Nanobody variants against a DUF2249 domain-containing protein

The nanobody covers a largely helical surface of its target, a DUF2249 domain-containing protein from Pseudomonadota. Leucine, valine and proline side chains share this surface with charged and polar ones, and the target's N-terminal methionine also takes part. All structures and binding outcomes here are computed predictions, not laboratory measurements.

Target sequence: MGVEPKRWRDAQGEHIDVRGLPPPQPLVAILRLVHEVQDDDGVVIVHHDRDPLLLYPQLAEIGWRAERLEADADTVLLRLERDP

Starting binder sequence: QVQLQESGGGLVQAGGSLRLSCAASGFTFGIIMTGWYRQAPGKEREFVAAIYRGDLTEYADSVKGRFTISRDNAKNTVYLQMNSLKPEDTAVYYCAAVTFVGRKEYEYWGQGTQVTVSS

Backbone model:
């Protein structure tokens, strides 16, 4: 169904880069990764080319939240984690 | 299990309108997104529009302002109102739904409905 985004893992968490992907791929891919996370303290780092306003209600529905991080002008960088 | 059935396709003159329907049955509570895709002969299938849980919507740039996706929860049906149709809108239109069950994603597709826009 679509182009798979780049993913990698580092000390900050599991990264997913959805920049350049057309709707609905960024939203679906981010939610897929979020559903895969097993650890209660697991972190997802999203690299996006715009503020994904549709993502936030979907995250809240499944008990996750997002924090916007400092990033370059062409990137919206989000840290996703489970609500406490 | 989710089953999707499209209807409403047909032949219409350029500038005309059509309304497509996608009726869902089965386990519909797990659906996070229902969307429309289209495929013209010899081309790859492309995204048209989506409606998400909470009735938030997205559109491909090529259809913004002309197409509207909506939902009737009582009928478990998603609609695509297509206005100002152009010959380049000619395609088979597919309804698709995305569900999550636990950690697994499932995709369901309808059989497609033909839309033909004549000049």
């Amino acid at each position: 169904m679509g182009v798979e985004p780049k993913r990698w893992r580092d000390a900050q968490g599991e990264h997913i880069d959805v920049r350049g992907l057309p709707p609905p791929q960024p939203l679906v891919a981010i939610l897929r990764l979020v559903h895969e996370v097993q650890d209660d303290d697991g972190v997802v780092i999203v690299h996006h080319d715009r503020d994904p306003l549709l993502l936030y209600p979907q995250l809240a529905e499944i008990g996750w939240r997002a924090e916007r991080l400092e990033a370059d002008a062409d990137t919206v960088l989000l840290r996703l984690e489970r609500d406490p | 299990q989710v089953q999707l059935q499209e209807s409403g396709g047909g032949l219409v003159q350029a500038g005309g309108s059509l309304r497509l329907s996608c009726a869902a049955s089965g386990f519909t509570f797990g659906i996070i997104m229902t969307g429309w895709y289209r495929q013209a002969p010899g081309k790859e299938r492309e995204f048209v529009a989506a409606i998400y849980r909470g009735d938030l919507t997205e559109y491909a740039d090529s259809v913004k302002g002309r197409f509207t996706i909506s939902r009737d929860n009582a009928k478990n049906t998603v609609y695509l109102q297509m206005n100002s149709l152009k010959p380049e809108d000619t395609a088979v239109y597919y309804c698709a739904a995305v569900t999550f069950v636990g950690r697994k994603e499932y995709e369901y597709w309808g059989q497609g409905t033909q839309v033909t826009v004549s000049s």

Residues are numbered sequentially along each chain, not by an antibody scheme. Every swap is in the binder, and each variant is compared with the reference, meaning the best design so far, initially the starting sequence.

1. Q: What does E to D at position 107, in CDR3, do? A: It is expected to leave affinity about the same, so the reference stays. Both side chains rest against target M1, and the shorter aspartate adds a hydrogen bond to its backbone. Binder E105 also gains packing against target R32, but neither addition brings a clear benefit.

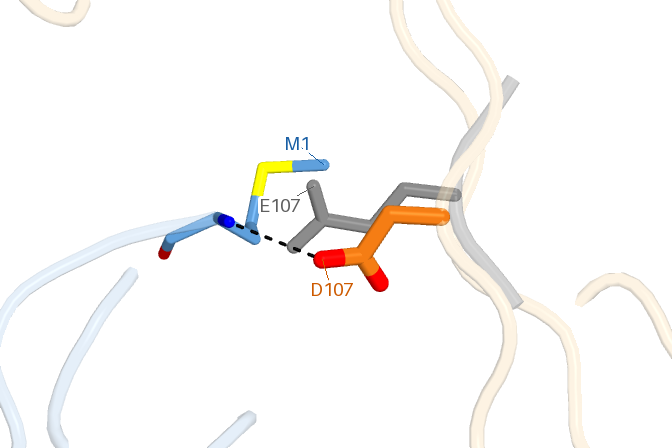
E to D at position 107 beside target M1, with the old side chain gray, the new one orange and the target blue. These views use one predicted model apiece and draw its polar contacts as dashes; the discussion ignores those that don't recur across predictions.

2. Q: How does V to G at position 98, in CDR3, fare? A: This swap is expected to reduce affinity sharply. Binder V98 has no consistent target contact in the reference, yet the glycine variant cannot be placed reliably on the target. Glycine removes the side chain and frees the backbone, so valine may help hold CDR3 in shape.

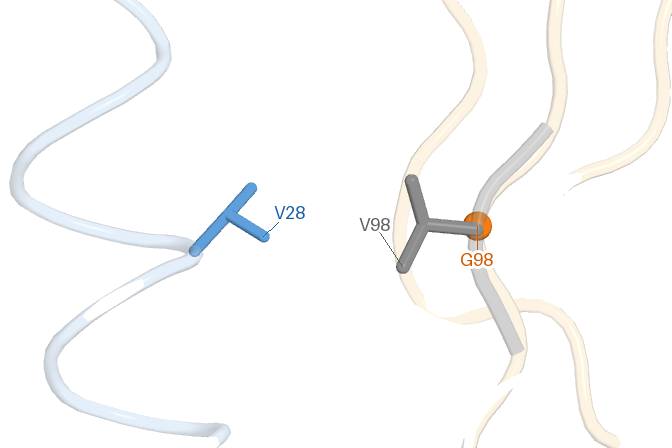
V to G at position 98 with target M1's neighbouring surface residue V28, the variant overlaid on the earlier pose.

3. Q: What follows from E to F at position 58, in CDR2? A: Greatly reduced affinity is expected. Binder E58 lies against target P23 and L54 and forms a salt bridge with target R50. With phenylalanine, no dependable binding arrangement emerges. The ring cannot form that salt bridge, and its bulk may also fit poorly.

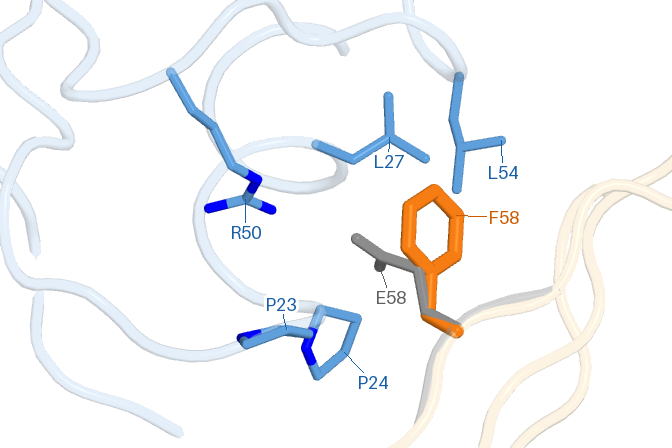
E to F at position 58, overlaid on the earlier pose, with target P23, P24, L27, R50 and L54.

4. Q: Does R to K at position 103, in CDR3, matter? A: Expected affinity hardly moves. Arginine touches target H35 and Q38, while lysine keeps the positive charge but touches only Q38. The contact between this position and H35 therefore seems dispensable.

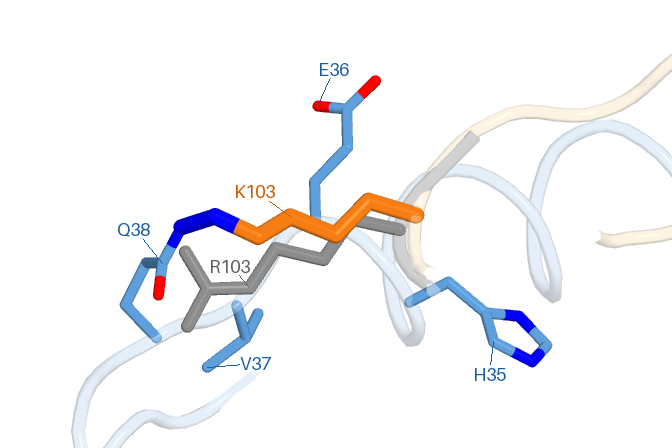
R to K at position 103 with target H35, E36, V37 and Q38.

5. Q: What about E to W at position 58? A: The variant is expected to reduce affinity severely. In place of glutamate's contacts with target P23, L54 and R50, there is no trustworthy pose to inspect. As with phenylalanine, a large neutral ring appears to be a poor substitute for a flexible acid.

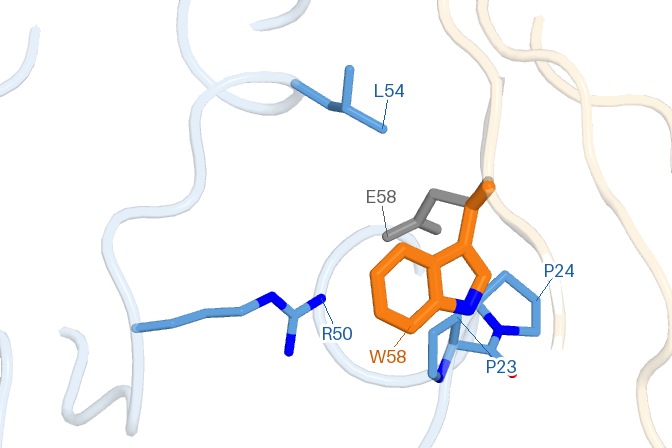
E to W at position 58, overlaid on the earlier pose, with target P23, P24, R50 and L54.

6. Q: What is the effect of E to Y at position 107? A: Little change in affinity is expected. Glutamate touches target M1, whereas tyrosine lies against target P24 and V28. Binder Y37 trades its packing with target M1 and P24 for a hydrogen bond to the target P23 backbone, and binder F47 loses target P24. Binder R53 gains a salt bridge with target E61, and binder L56 reaches target L53. These gains and losses may cancel.

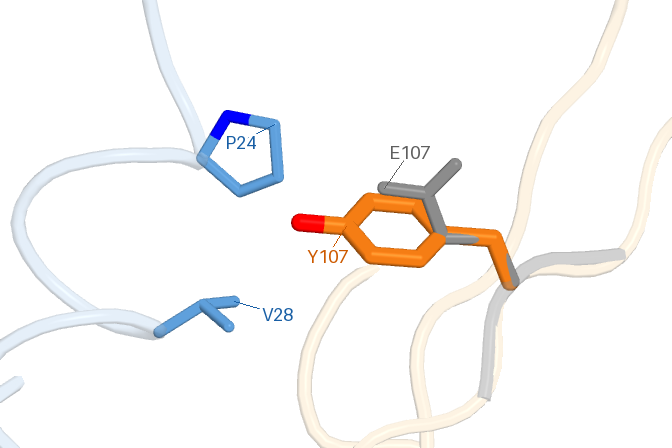
E to Y at position 107 with target P24 and V28, the old binder overlaid on the new pose.

7. Q: How does R to H at position 53, in CDR2, compare? A: It is expected to enhance affinity, and the variant becomes the reference. Both residues make a backbone hydrogen bond to target Q58 and sit against target E61. The new contacts lie elsewhere: binder I32 meets target L31, and binder E105 packs against target R32. The more compact histidine may let the binder settle better, though its own contacts do not explain the gain.

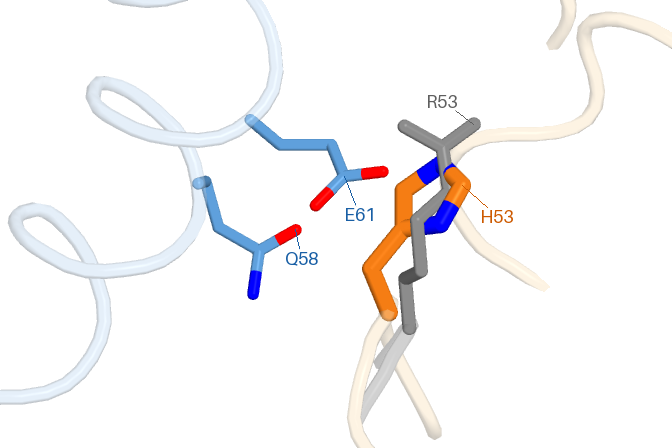
R to H at position 53 with target Q58 and E61.

8. Q: What happens with L to W at position 56, in CDR2? A: A steep reduction in affinity is expected. Binder L56 makes nonpolar contact with target L54 and P57, while the tryptophan variant has no convincing placement. Tryptophan is also hydrophobic, so its size and shape are the likely problem.

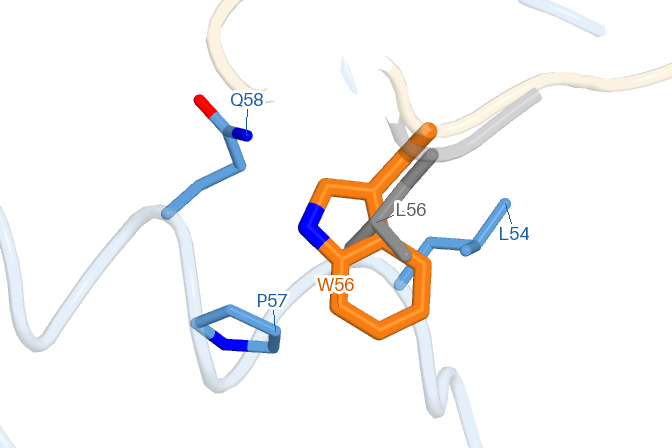
L to W at position 56 with target L54, P57 and Q58.

9. Q: With binder H53 in place, what does E to D at position 107 do? A: Here the swap is expected to enhance affinity, and it is carried forward. Binder E107 has no stable target partner in this reference, whereas D107 forms a salt bridge with target R32. Binder I32 gains contact with target R32, and binder M33 with target V28. Binder F100 leaves target R32, while binder R103 loses target H35 and moves away from the like charge of target R82. Better charge pairing plausibly explains why a previously neutral swap now helps.

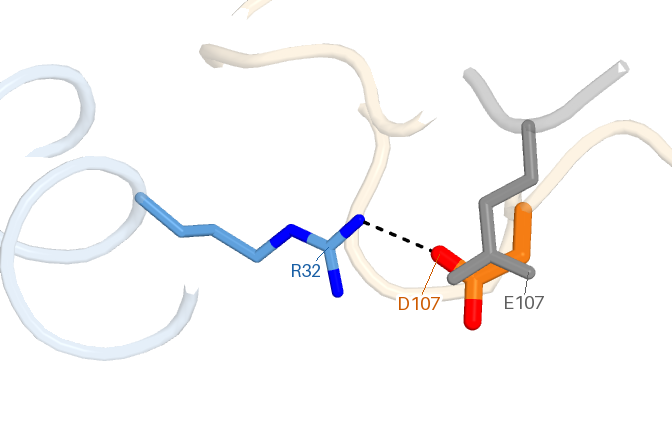
E to D at position 107 with target R32.

10. Q: What comes of E to S at position 105, in CDR3? A: Strongly enhanced affinity is expected, making this variant the reference. Binder E105 has no lasting target contact at this stage, but serine hydrogen-bonds to target R32. Binder M33 loses contact with target P24. A small neutral hydroxyl may suit an arginine already paired with binder D107, while removing a negative charge near target E36.

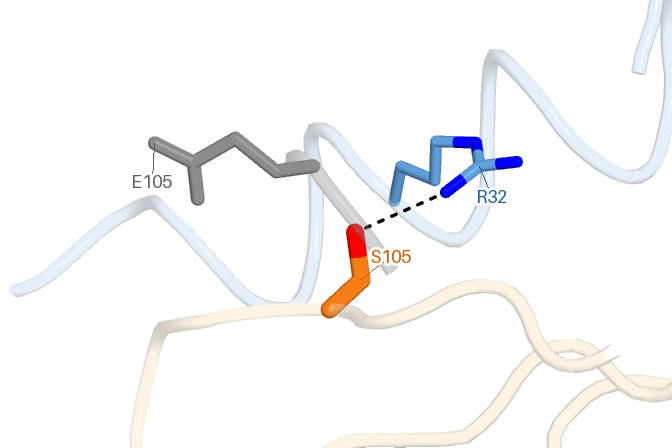
E to S at position 105 with target R32, the old binder overlaid on the new pose.

11. Q: How does H to N at position 53 fare? A: Affinity is expected to stay much the same, and histidine is retained. Asparagine keeps the backbone hydrogen bond to target Q58 but loses the hydrogen bond and packing that histidine now makes with target E61. Those E61 contacts appear to contribute little.

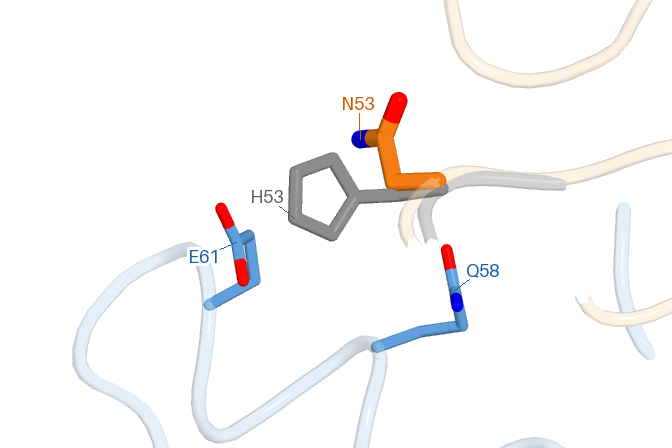
H to N at position 53 with target Q58 and E61.

12. Q: And H to Y at position 53? A: No real change in affinity is expected. Tyrosine reproduces histidine's backbone hydrogen bond to target Q58, along with its hydrogen bond and packing with target E61. The position seems to accept uncharged, hydrogen-bonding side chains of quite different sizes.

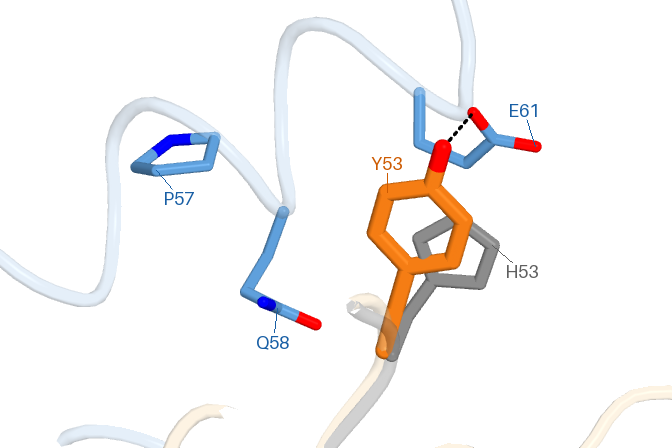
H to Y at position 53 with target P57, Q58 and E61.

13. Q: What does T to L at position 57, in CDR2, do? A: The swap is expected to reduce affinity. Both residues only graze target L54, so the contacts do not account for the loss. Threonine, which is polar and branched near the backbone, may better support the local shape of CDR2.

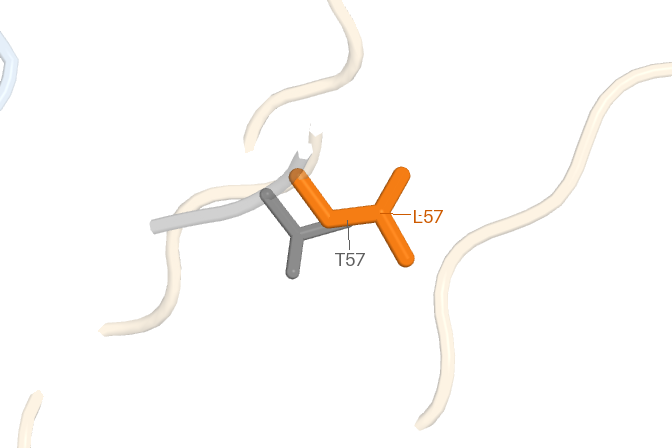
T to L at position 57, with no target residue near enough to be drawn.

14. Q: How does E to F at position 58 behave in the current reference? A: It is again expected to reduce affinity greatly. Glutamate lies against target L54, while phenylalanine meets target P23 instead. Binder M33 regains target P24 and binder S105 packs against target R32, but binder V98 loses its contact with that arginine. This reference shows no salt bridge to target R50, so that bridge alone cannot explain the preference for glutamate.

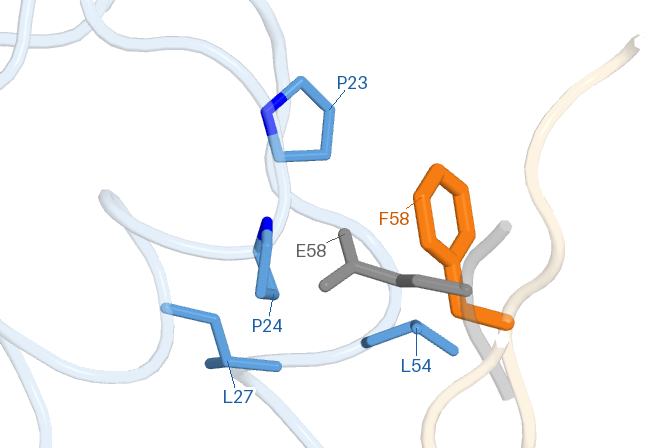
E to F at position 58 with target P23, P24, L27 and L54.

15. Q: What follows from S to D at position 105? A: Reduced affinity is expected. Aspartate touches target R32 without serine's hydrogen bond and brings its negative charge close to target E36. The lost bond and the repulsion probably outweigh the restored contact between binder M33 and target P24. An arginine does not necessarily favor an acidic partner when another acid sits nearby.

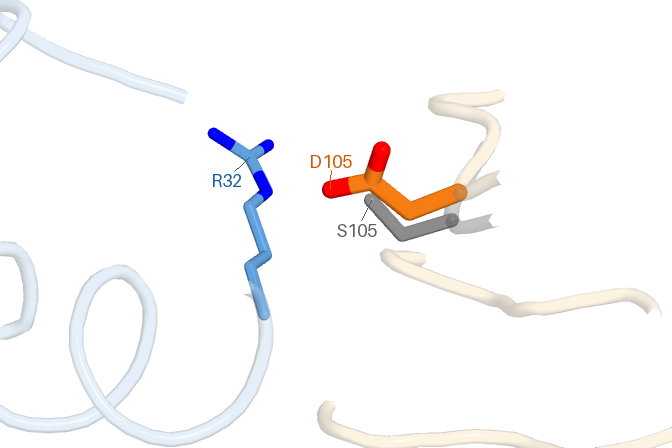
S to D at position 105 with target R32.

16. Q: What about E to L at position 58? A: A large reduction in affinity is expected. Leucine keeps the contact with target L54 and adds target P24. Binder M33 also reaches P24, while binder Y52 hydrogen-bonds to that proline's backbone and touches target V28. However, binder L56 loses target P57, and binder V98 loses target R32. Since leucine is much smaller than the aromatic replacements, the common problem may be losing glutamate's charge or polarity.

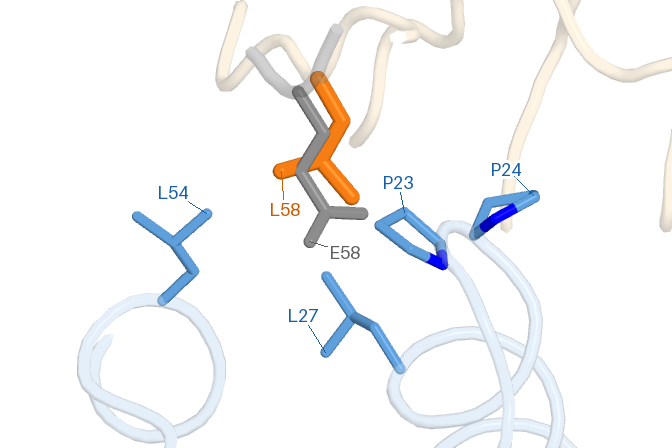
E to L at position 58 with target P23, P24, L27 and L54.

17. Q: What is the effect of D to E at position 107? A: Expected affinity is essentially unchanged, and aspartate stays. Glutamate keeps the salt bridge with target R32 but gives up contact with target M1, while binder S105 gains packing against R32. In this setting, the salt bridge seems to matter more than the length of the acid that makes it.

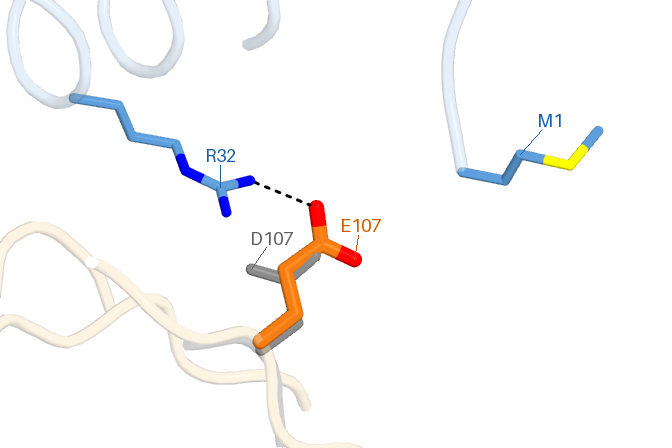
D to E at position 107 with target M1 and R32.

The best design overall carries R to H at position 53, E to S at position 105 and E to D at position 107. Together these swaps are expected to enhance affinity greatly over the starting design, and the interface is predicted with confidence.

Final binder sequence: QVQLQESGGGLVQAGGSLRLSCAASGFTFGIIMTGWYRQAPGKEREFVAAIYHGDLTEYADSVKGRFTISRDNAKNTVYLQMNSLKPEDTAVYYCAAVTFVGRKSYDYWGQGTQVTVSS

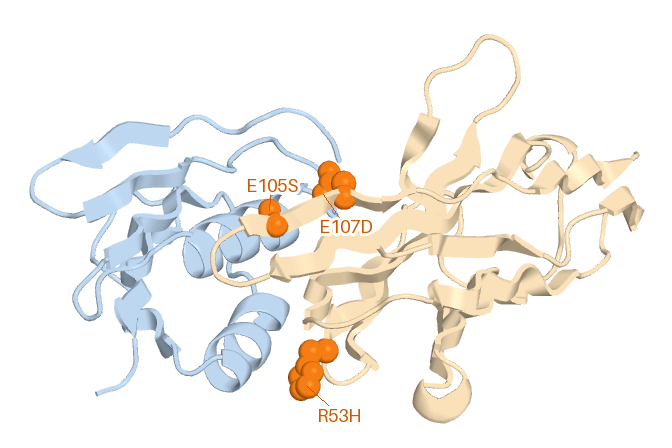
The whole final complex, with the target pale blue, the binder pale orange and the side chains that differ from the start as orange spheres.

The predictions favor a binder that meets target R32 with a small neutral hydrogen-bonding residue, serine, at position 105 and an acid at position 107. Once that serine is present, either aspartate or glutamate serves. In CDR2, they favor histidine, asparagine or tyrosine at position 53, each keeping the backbone hydrogen bond to target Q58, along with leucine at 56, threonine at 57 and glutamate at 58.

Mostly hydrophobic side chains supply the rest of the modelled interface. Binder V98 lies against target M1, V28 and R32, and binder I32 against target L31, R32 and H35. Binder M33, Y52 and F100 meet target V28, L27 and H35 respectively. From the binder framework, F47 covers target P23 and P24, while Y37 and W109 touch target M1. Of these binder positions only 98 is varied, so the importance of the others is inferred from contacts alone.

The predictions argue most strongly against glycine at binder position 98, tryptophan at 56 and hydrophobic replacements at 58. They also disfavor arginine at 53, leucine at 57 and an acid at 105, close to target E36.